# Reshaping a nanobody against a phage integrase SAM-like domain

An exposed leucine on one of the target's helices lay at the heart of this binding site, with a histidine two turns back along the chain and a lysine in the loop just beyond. The target was an N-terminal phage integrase SAM-like domain-containing protein from Bacillota, possibly one domain of it, and the binder was a nanobody. Every structure here was computed, and every verdict rests on a predicted interface score, not on a measured affinity.

Target sequence: MTFADFIQLYMKDFEERVKPSTKANKVHPIELKIILFFGKKVLEGIKPTDVHKWQNELKNYRNKNSEGYSETYLRSINNQLTAIFNYAVKYYGLKENPCHKAGTSL

Starting nanobody: QVQLQESGGGLVQPGGSLRLSCAASGDTSSILVQGWYRQSPGKQRELVATITIGGTTHHVYSVKGRFTISRENAKNAWYLQMNSLKPEDTGVYYCHAAESLSSSSWGQGTQVTVSS

Computed backbone of the complex, before any changes:
């Protein structure tokens, strides 16, 4: 199953556990950055090197005003990805969380 | 390749409503994020709303509470319900489909004019 297939299952379970306002305010911006990078990858094939590459792409992003993401926002995005993979390890048979060996360059 | 076609634009009075539709064809299974953007004369194209494959929506502050993005996966279509329209909402509205951080597709645009 792809990461995009998994995130649909994850988001369904998340929605059942949280209030709608919490879902709308906390999840969408982070989900967007994660989904667009990992979405087409096979879940079990995502490696620490993929996570590191993703972290570097976010760290190097600049908007039209040459502004990058804050360190706090980057840390929050990384924590969200870590939580998603922890869920996959716990409930969906993933052997290990690739975020644990990717380092924290964010 | 994904092809996008907008419909539903037009002329409307302040306070009025319009519903924009985007129909996608081609490799639609590759789409991860669907959205609407707009461009006013003399300004850059700006985000209006997005919906992810996970079902989470986002609306920019200026349209929150007035515009609602929605999706029909069975039809490969998404919509923008625009209520309480204001003159500053005037512009060309584009649907957008993102397949990755570096790959996306745009529609040709539909004109929305809010004028008394």
């Amino acid at each position: 199953m792809t990461f995009a297939d998994f995130i649909q299952l994850y988001m369904k379970d998340f929605e059942e556990r949280v209030k709608p306002s919490t879902k709308a305010n906390k999840v969408h911006p982070i989900e967007l950055k994660i989904i667009l990078f990992f979405g087409k990858k096979v879940l079990e094939g995502i490696k620490p090197t993929d996570v590191h590459k993703w972290q570097n792409e976010l760290k190097n992003y600049r908007n039209k005003n040459s502004e990058g993401y804050s360190e706090t926002y980057l840390r929050s995005i990384n924590n969200q990805l870590t939580a998603i993979f922890n869920y996959a390890v716990k409930y969906y048979g993933l052997k290990e969380n690739p975020c644990h060996k990717a380092g924290t360059s964010l | 390749q994904v092809q996008l076609q907008e419909s539903g634009g037009g002329l409307v009075q302040p306070g009025g409503s319009l519903r924009l539709s985007c129909a996608a064809s081609g490799d639609t299974s590759s789409i991860l994020v669907q959205g609407w953007y707009r461009q006013s004369p003399g300004k850059q194209r700006e985000l209006v709303a997005t919906i992810t494959i996970g079902g989470t929506t986002h609306h920019v502050y200026s349209v929150k509470g007035r515009f609602t993005i929605s999706r029909e996966n069975a039809k490969n279509a998404w919509y923008l319900q625009m209520n309480s329209l204001k003159p500053e909402d005037t512009g060309v509205y584009y649907c957008h489909a993102a397949e990755s951080l570096s790959s996306s597709s745009w529609g040709q645009g539909t004109q929305v004019t809010v004028s008394s």

Numbering runs sequentially along each chain, not by an antibody scheme. At the start, the nanobody's CDR1 and CDR3 met around the target's Leu36, while CDR2 lay against the target's His28. Each design mutated the parent, the best nanobody up to that point.

## Design 1: Thr50→Val/Leu101→Glu

Thr50→Val/Leu101→Glu was far inferior by the score, with no dependable binding mode predicted. In CDR2, Thr50 had hydrogen-bonded to the target's His28, which valine's side chain cannot do. In CDR3, Leu101 had packed against the target's Leu36 and Phe37, an oily surface ill suited to a charge. Either mutation could have been responsible.

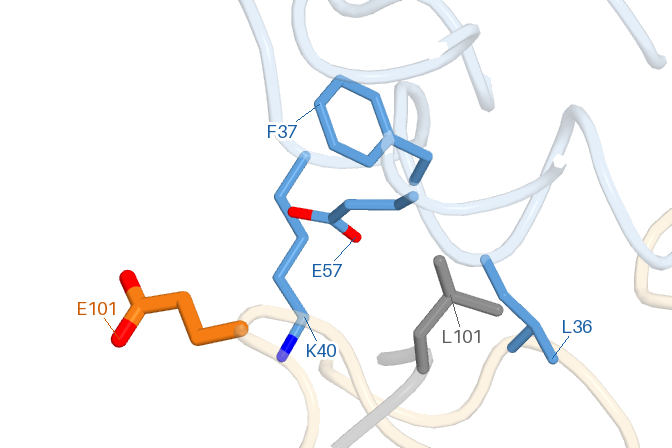
Leu101→Glu on the parent's pose near the target's Leu36, Phe37 and Glu57, with the old side chain gray, the new one orange and target residues blue. Throughout, dashed lines are the polar contacts of just the one model drawn; the description keeps to bonds found in a majority of the models.

## Design 2: Val33→Ser

By the score, Val33→Ser alone was far inferior, and the model could not place the nanobody reliably. Val33 of CDR1 had rested on the target's Leu32 and Leu36. A small, polar serine probably left that hydrophobic patch poorly covered.

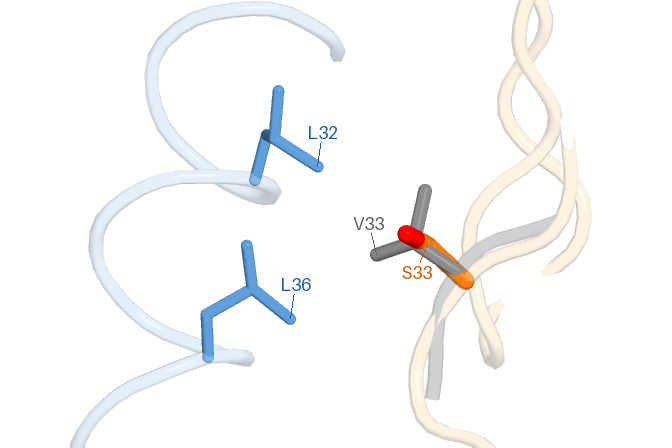
Val33→Ser on the parent's pose, beside the target's Leu32 and Leu36.

## Design 3: Ser100→Val

Ser100→Val proved far inferior by the score and yielded no credible complex. Ser100 of CDR3 had only grazed the target's Leu36, so the contacts did not explain the loss. A larger side chain may have disturbed the loop's shape.

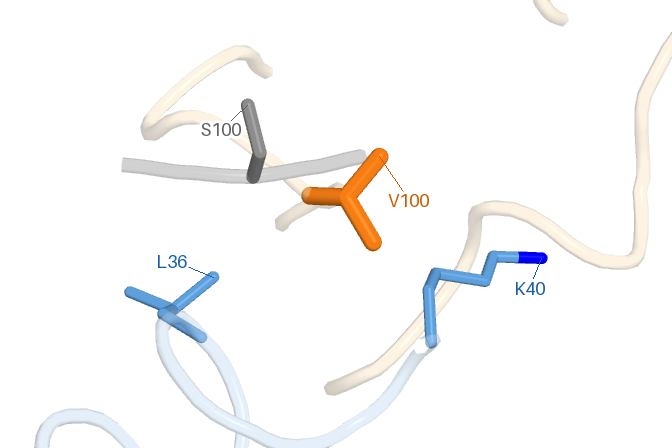
Ser100→Val with the target's Leu36 and Lys40.

## Design 4: Leu32→Phe/Ile53→Leu/Ala98→Thr

The score rated Leu32→Phe/Ile53→Leu/Ala98→Thr far inferior, and the docking became uncertain. The nanobody's Leu32 had fitted against the target's Ile35, Leu36 and Gly39. Ile53 in CDR2 had met the target's Gln8 and Ile35, while Ala98 in CDR3 brushed its Leu36. Added bulk may have crowded the helix, but no single mutation could be blamed.

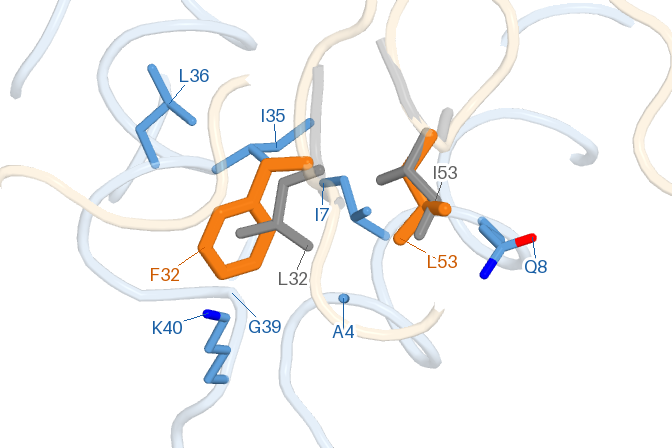
Leu32→Phe and Ile53→Leu on the parent's pose, near the target's Gln8, Ile35, Leu36 and Gly39.

## Design 5: Val33→Ala/Ser100→Leu

Val33→Ala/Ser100→Leu came out far inferior by the score, without a trustworthy pose. Alanine is nonpolar but was probably too short to replace valine on the target's Leu32 and Leu36. The nanobody's position 100 was also enlarged again, so there were two plausible causes.

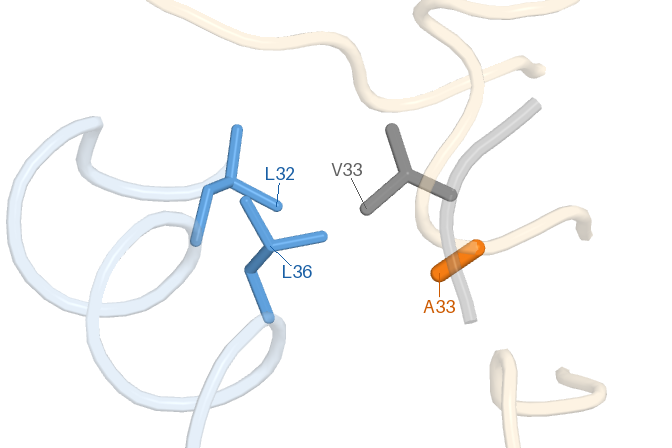
Val33→Ala beside the target's Leu32 and Leu36.

## Design 6: Leu32→Phe/Leu101→Met

With Leu32→Phe/Leu101→Met, the nanobody was far inferior by the score and found no convincing placement. Both original leucines had packed on the target's Leu36. Their replacements, a flat ring and an unbranched chain, were still hydrophobic, which suggested that shape mattered at one or both positions.

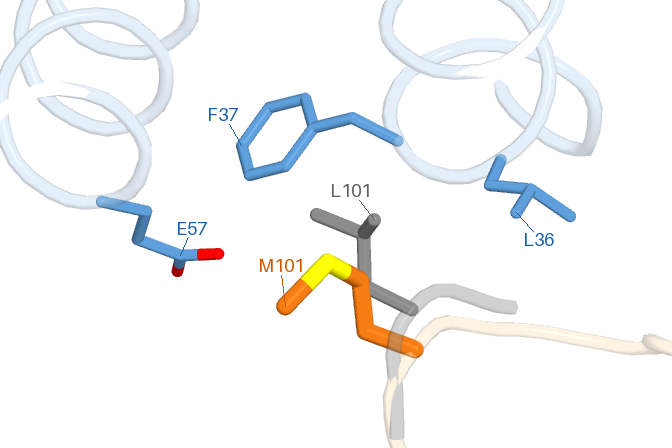
Leu101→Met on the parent's pose, near the target's Leu36, Phe37 and Glu57.

## Design 7: Thr52→Ile/Leu101→Ile

Thr52→Ile/Leu101→Ile was superior by the score and became the parent. In CDR2, Thr52 had touched the target's His28 and hydrogen-bonded to its Glu31, whereas Ile52 found a nonpolar partner in the target's Ile35. Ile101 left the target's Leu36 and Phe37 for its Leu58 and Tyr61, giving up a backbone-to-backbone hydrogen bond with Leu36.

The whole nanobody shifted. Its Leu32 and Ile53 now packed on the target's Lys40, to which the backbone of its Ser29 hydrogen-bonded. Its Leu32 also lost the target's Ile35 and Gly39, and framework Gln44 lost a hydrogen bond to the target's Lys64. Neither mutation could be credited alone.

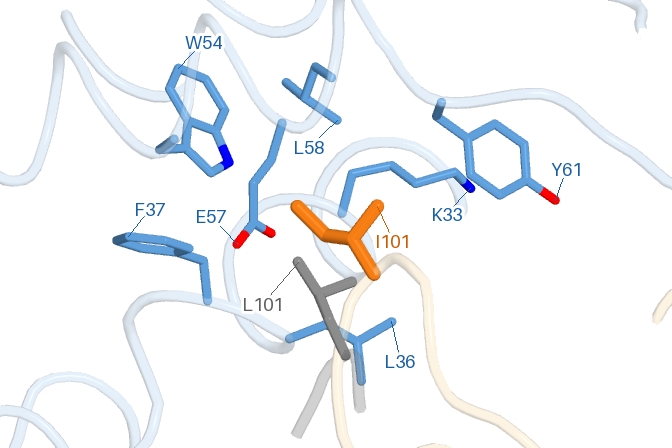
Leu101→Ile among the target's Leu36, Phe37, Leu58 and Tyr61.

## Design 8: Thr50→Lys/Ile53→Met/His58→Phe

Against this parent, Thr50→Lys/Ile53→Met/His58→Phe was far inferior by the score, and no firm pose emerged. All three mutations lay in CDR2. Thr50 had hydrogen-bonded to the target's His28, and Ile53 had leaned on its Lys40. His58 had packed on the target's Ala24 and His28 and hydrogen-bonded to the Ala24 backbone. Phenylalanine could not make that bond, and lysine may have been too long to stand in for threonine.

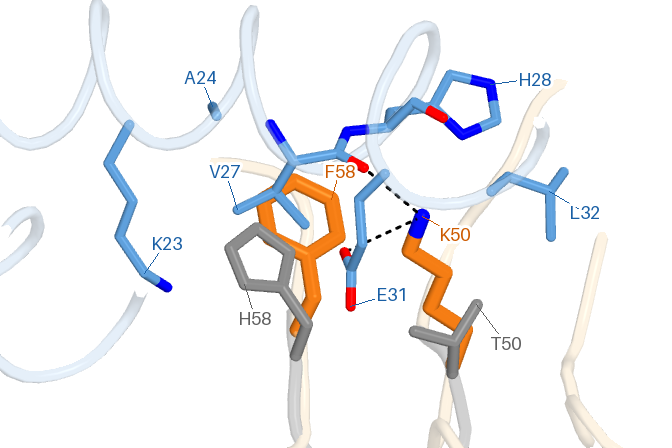
His58→Phe and Thr50→Lys near the target's Ala24, His28 and Glu31.

## Design 9: Leu32→Trp/His58→Leu

Leu32→Trp/His58→Leu ranked far inferior by the score, leaving the binding mode unresolved. Tryptophan was perhaps too bulky where the nanobody's Leu32 had met the target's Leu36 and Lys40. Leucine at 58, meanwhile, offered no polar group to the backbone of the target's Ala24.

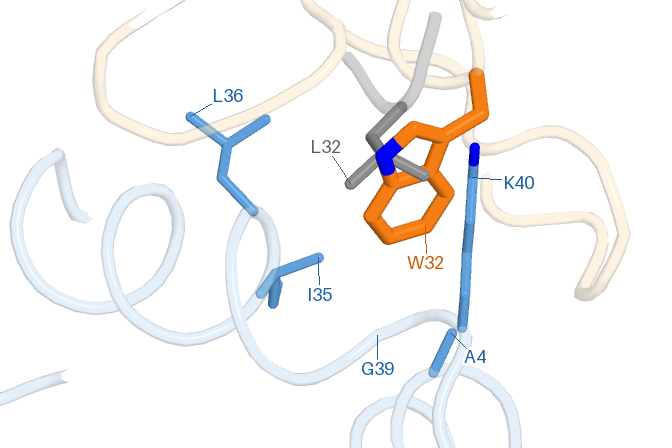
Leu32→Trp near the target's Ile35, Leu36, Gly39 and Lys40.

## Design 10: Glu99→Tyr

The single mutation Glu99→Tyr was superior by the score and was carried forward. Both side chains at this CDR3 position scarcely reached the target's Leu36, but the nanobody's Ser102 gained a contact with the target's Tyr61. The benefit was probably indirect, perhaps through the way the loop sat.

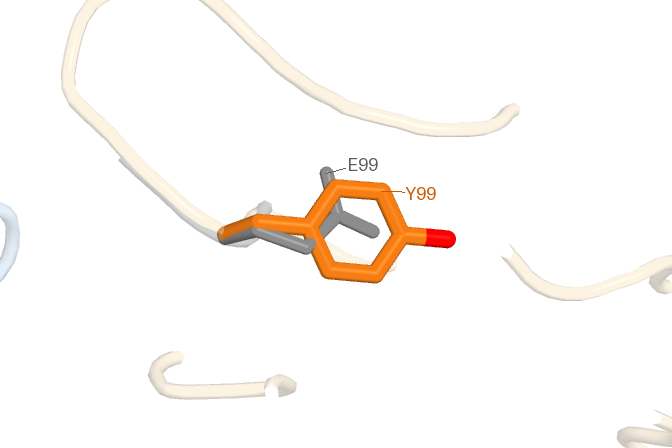
Glu99→Tyr, with no target residue near enough to be drawn.

## Design 11: Ser30→Gly/Ser100→Arg/Ile101→Val

Judged by the score, Ser30→Gly/Ser100→Arg/Ile101→Val was far inferior, and the predicted complex was unreliable. Ser30 in CDR1 and Ser100 in CDR3 had only skimmed the target's Lys40 and Leu36, respectively. Valine may have been too short to reach the target's Leu58 and Tyr61 as Ile101 had, although a looser CDR1 or the large arginine could also have contributed.

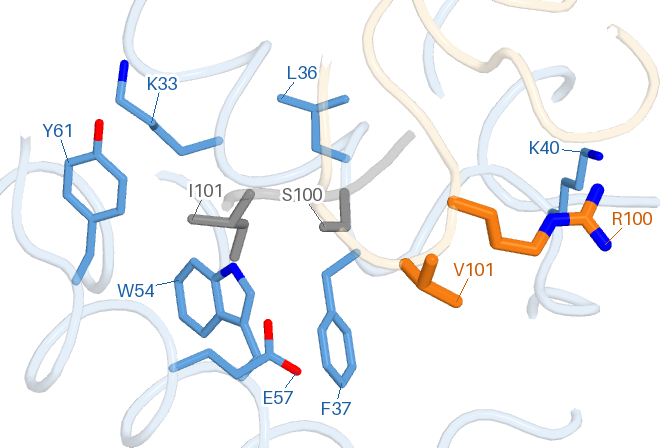
Ile101→Val and Ser100→Arg on the parent's pose, near the target's Leu36, Phe37, Lys40 and Tyr61.

## Design 12: Val33→Thr/Thr50→Ser

Val33→Thr/Thr50→Ser was inferior by the score. Ser50 preserved the hydrogen bond to the target's His28. Thr33 stayed on the target's Leu36 but lost its Leu32. Threonine resembles valine with a hydroxyl in place of a methyl, so poorer hydrophobic cover was a likely, though not isolated, cause.

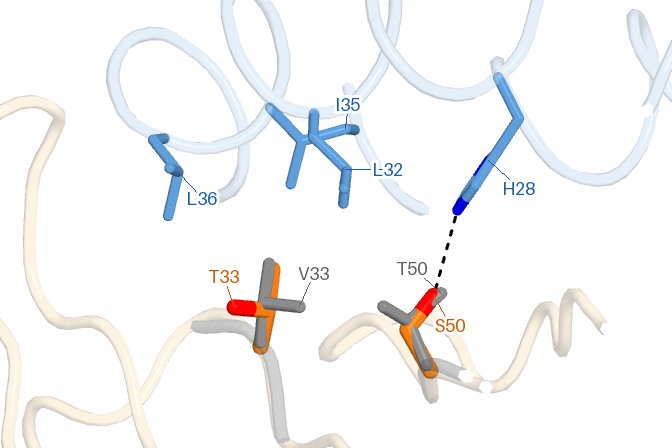
Val33→Thr and Thr50→Ser with the target's His28, Leu32 and Leu36.

## Design 13: Thr56→Ser/Tyr99→Glu

The score placed Thr56→Ser/Tyr99→Glu as inferior to the parent. Thr56 in CDR2 had packed on the target's Met11, while Ser56 instead touched the target's Gln8 and hydrogen-bonded to it through the main chain. Glu99 remained at the fringe of the interface. Undoing the beneficial tyrosine mutation might by itself have explained the decline.

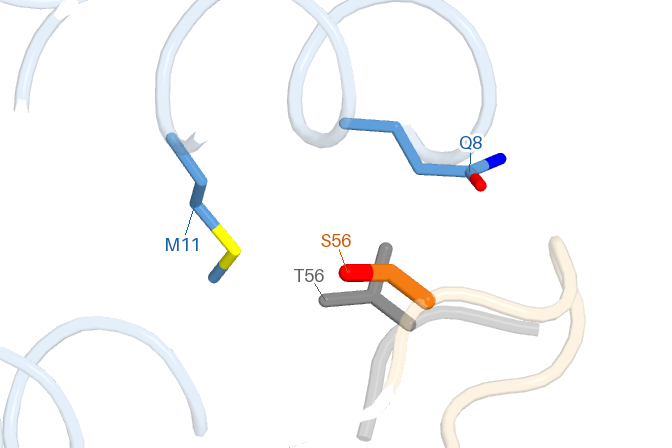
Thr56→Ser beside the target's Gln8 and Met11.

## Design 14: Ser100→Tyr/Ile101→Phe

Ser100→Tyr/Ile101→Phe turned out far inferior by the score, with no well-defined docking. Two neighboring rings replaced a serine that hardly met the target and an isoleucine that had packed on its Leu58 and Tyr61. CDR3 may have lacked room for them, and every design that enlarged position 100 had fared similarly.

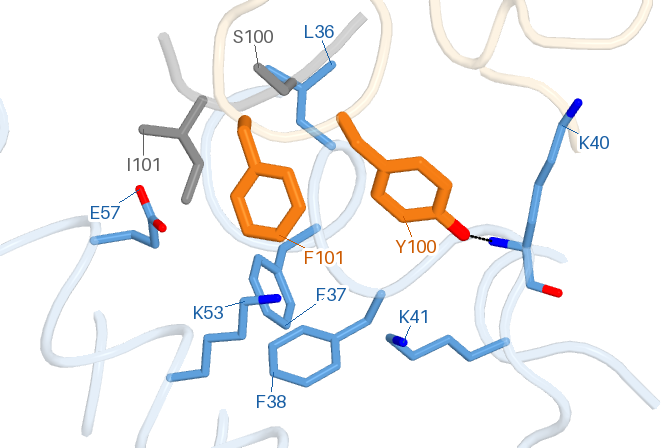
Ile101→Phe and Ser100→Tyr near the target's Leu36, Phe37, Lys40 and Glu57.

## Design 15: Ile53→Ser/Thr56→Tyr/Ile101→Leu

By the score, Ile53→Ser/Thr56→Tyr/Ile101→Leu was superior, and it became the parent. Ser53 gave up the packing on the target's Lys40 and only brushed its Ala4. Where Thr56 had packed on the target's Met11 alone, Tyr56 spread across Gln8, Met11 and Lys12 and hydrogen-bonded to Glu15. A broad ring with a polar tip seemed well matched to that mixed helical face.

The restored Leu101 packed against the target's Lys33, Leu36, Phe37, Glu57 and Leu58 and regained the backbone bond with Leu36. The nanobody's Leu32 recovered the target's Ile35 and Gly39, Ser30 replaced Ser29 in bonding to the target's Lys40, and Ser102 left the target's Tyr61. The gain belonged to the three mutations together.

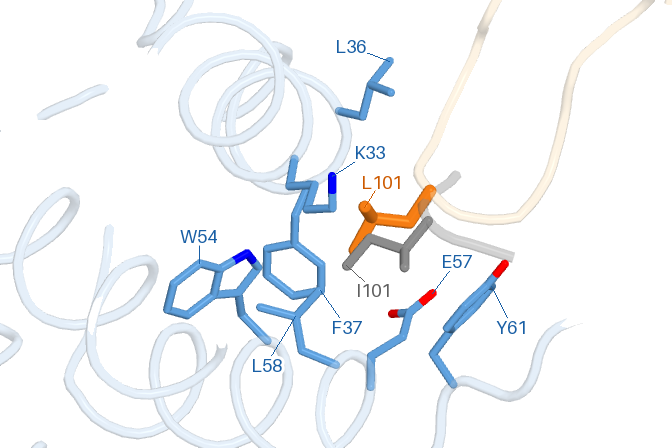
Ile101→Leu among the target's Lys33, Leu36, Phe37, Glu57 and Leu58.

## Design 16: Leu32→Ile

Leu32→Ile was inferior by the score. Isoleucine kept the target's Leu36 and Lys40 but lost Ile35 and Gly39, and the backbone bond from the nanobody's Ser30 to Lys40 disappeared. The two side chains are the same size, so branching closer to the backbone probably worsened the fit.

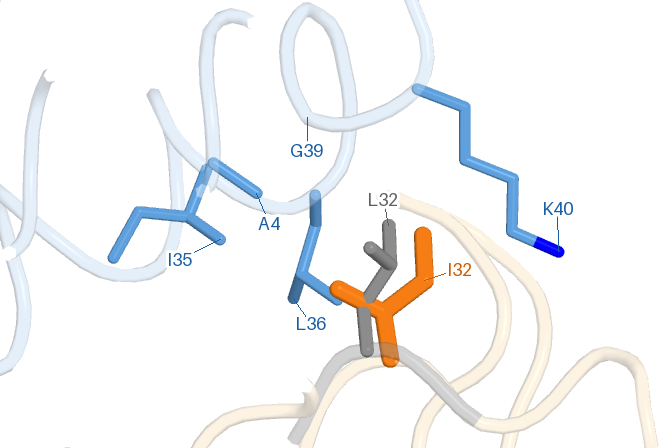
Leu32→Ile with the target's Ile35, Leu36, Gly39 and Lys40.

## What this target wants from a binder

Design 15 was the best overall, far superior to the start by the score and with a confidently predicted interface. It carried Thr52→Ile/Ile53→Ser/Thr56→Tyr/Glu99→Tyr, with position 101 back at leucine.

Final nanobody: QVQLQESGGGLVQPGGSLRLSCAASGDTSSILVQGWYRQSPGKQRELVATIISGGYTHHVYSVKGRFTISRENAKNAWYLQMNSLKPEDTGVYYCHAAYSLSSSSWGQGTQVTVSS

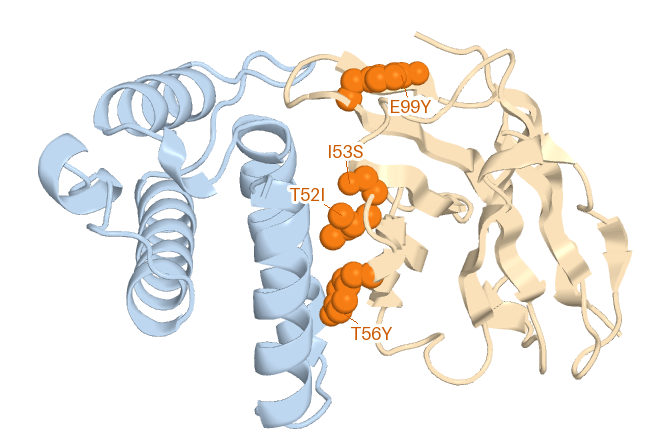
The final complex, with the target pale blue, the nanobody pale orange and the side chains that differ from the start as orange spheres.

The predictions favored a close aliphatic fit around the target's Leu36, supplied by the nanobody's Leu32, Val33, Ala98 and Leu101. Position 32 did best with leucine and 33 with valine, while 101 accepted leucine or isoleucine, depending on the pose.

In CDR2, they favored a small hydroxyl side chain at 50 for the target's His28, with His58 packed alongside. The best design also set Ile52 on the target's Ile35 and Tyr56 along the helix from Gln8 to Glu15, though neither was tested alone. Around these, the backbones of Gly54 and Gly55 bonded to the target's Gln8. In the nanobody's framework, Val60 and Tyr61 met the target between Pro20 and Asn25, and Lys64 formed a salt bridge with its Glu15. Tyrosine was preferred at the nanobody's position 99 despite little direct contact.

The predictions argued against smaller or polar residues at the nanobody's position 33 and against anything larger than serine at 100. Rings at 32, charge or a ring at 101, and replacing His58 also looked best avoided, although those were only tried alongside other mutations.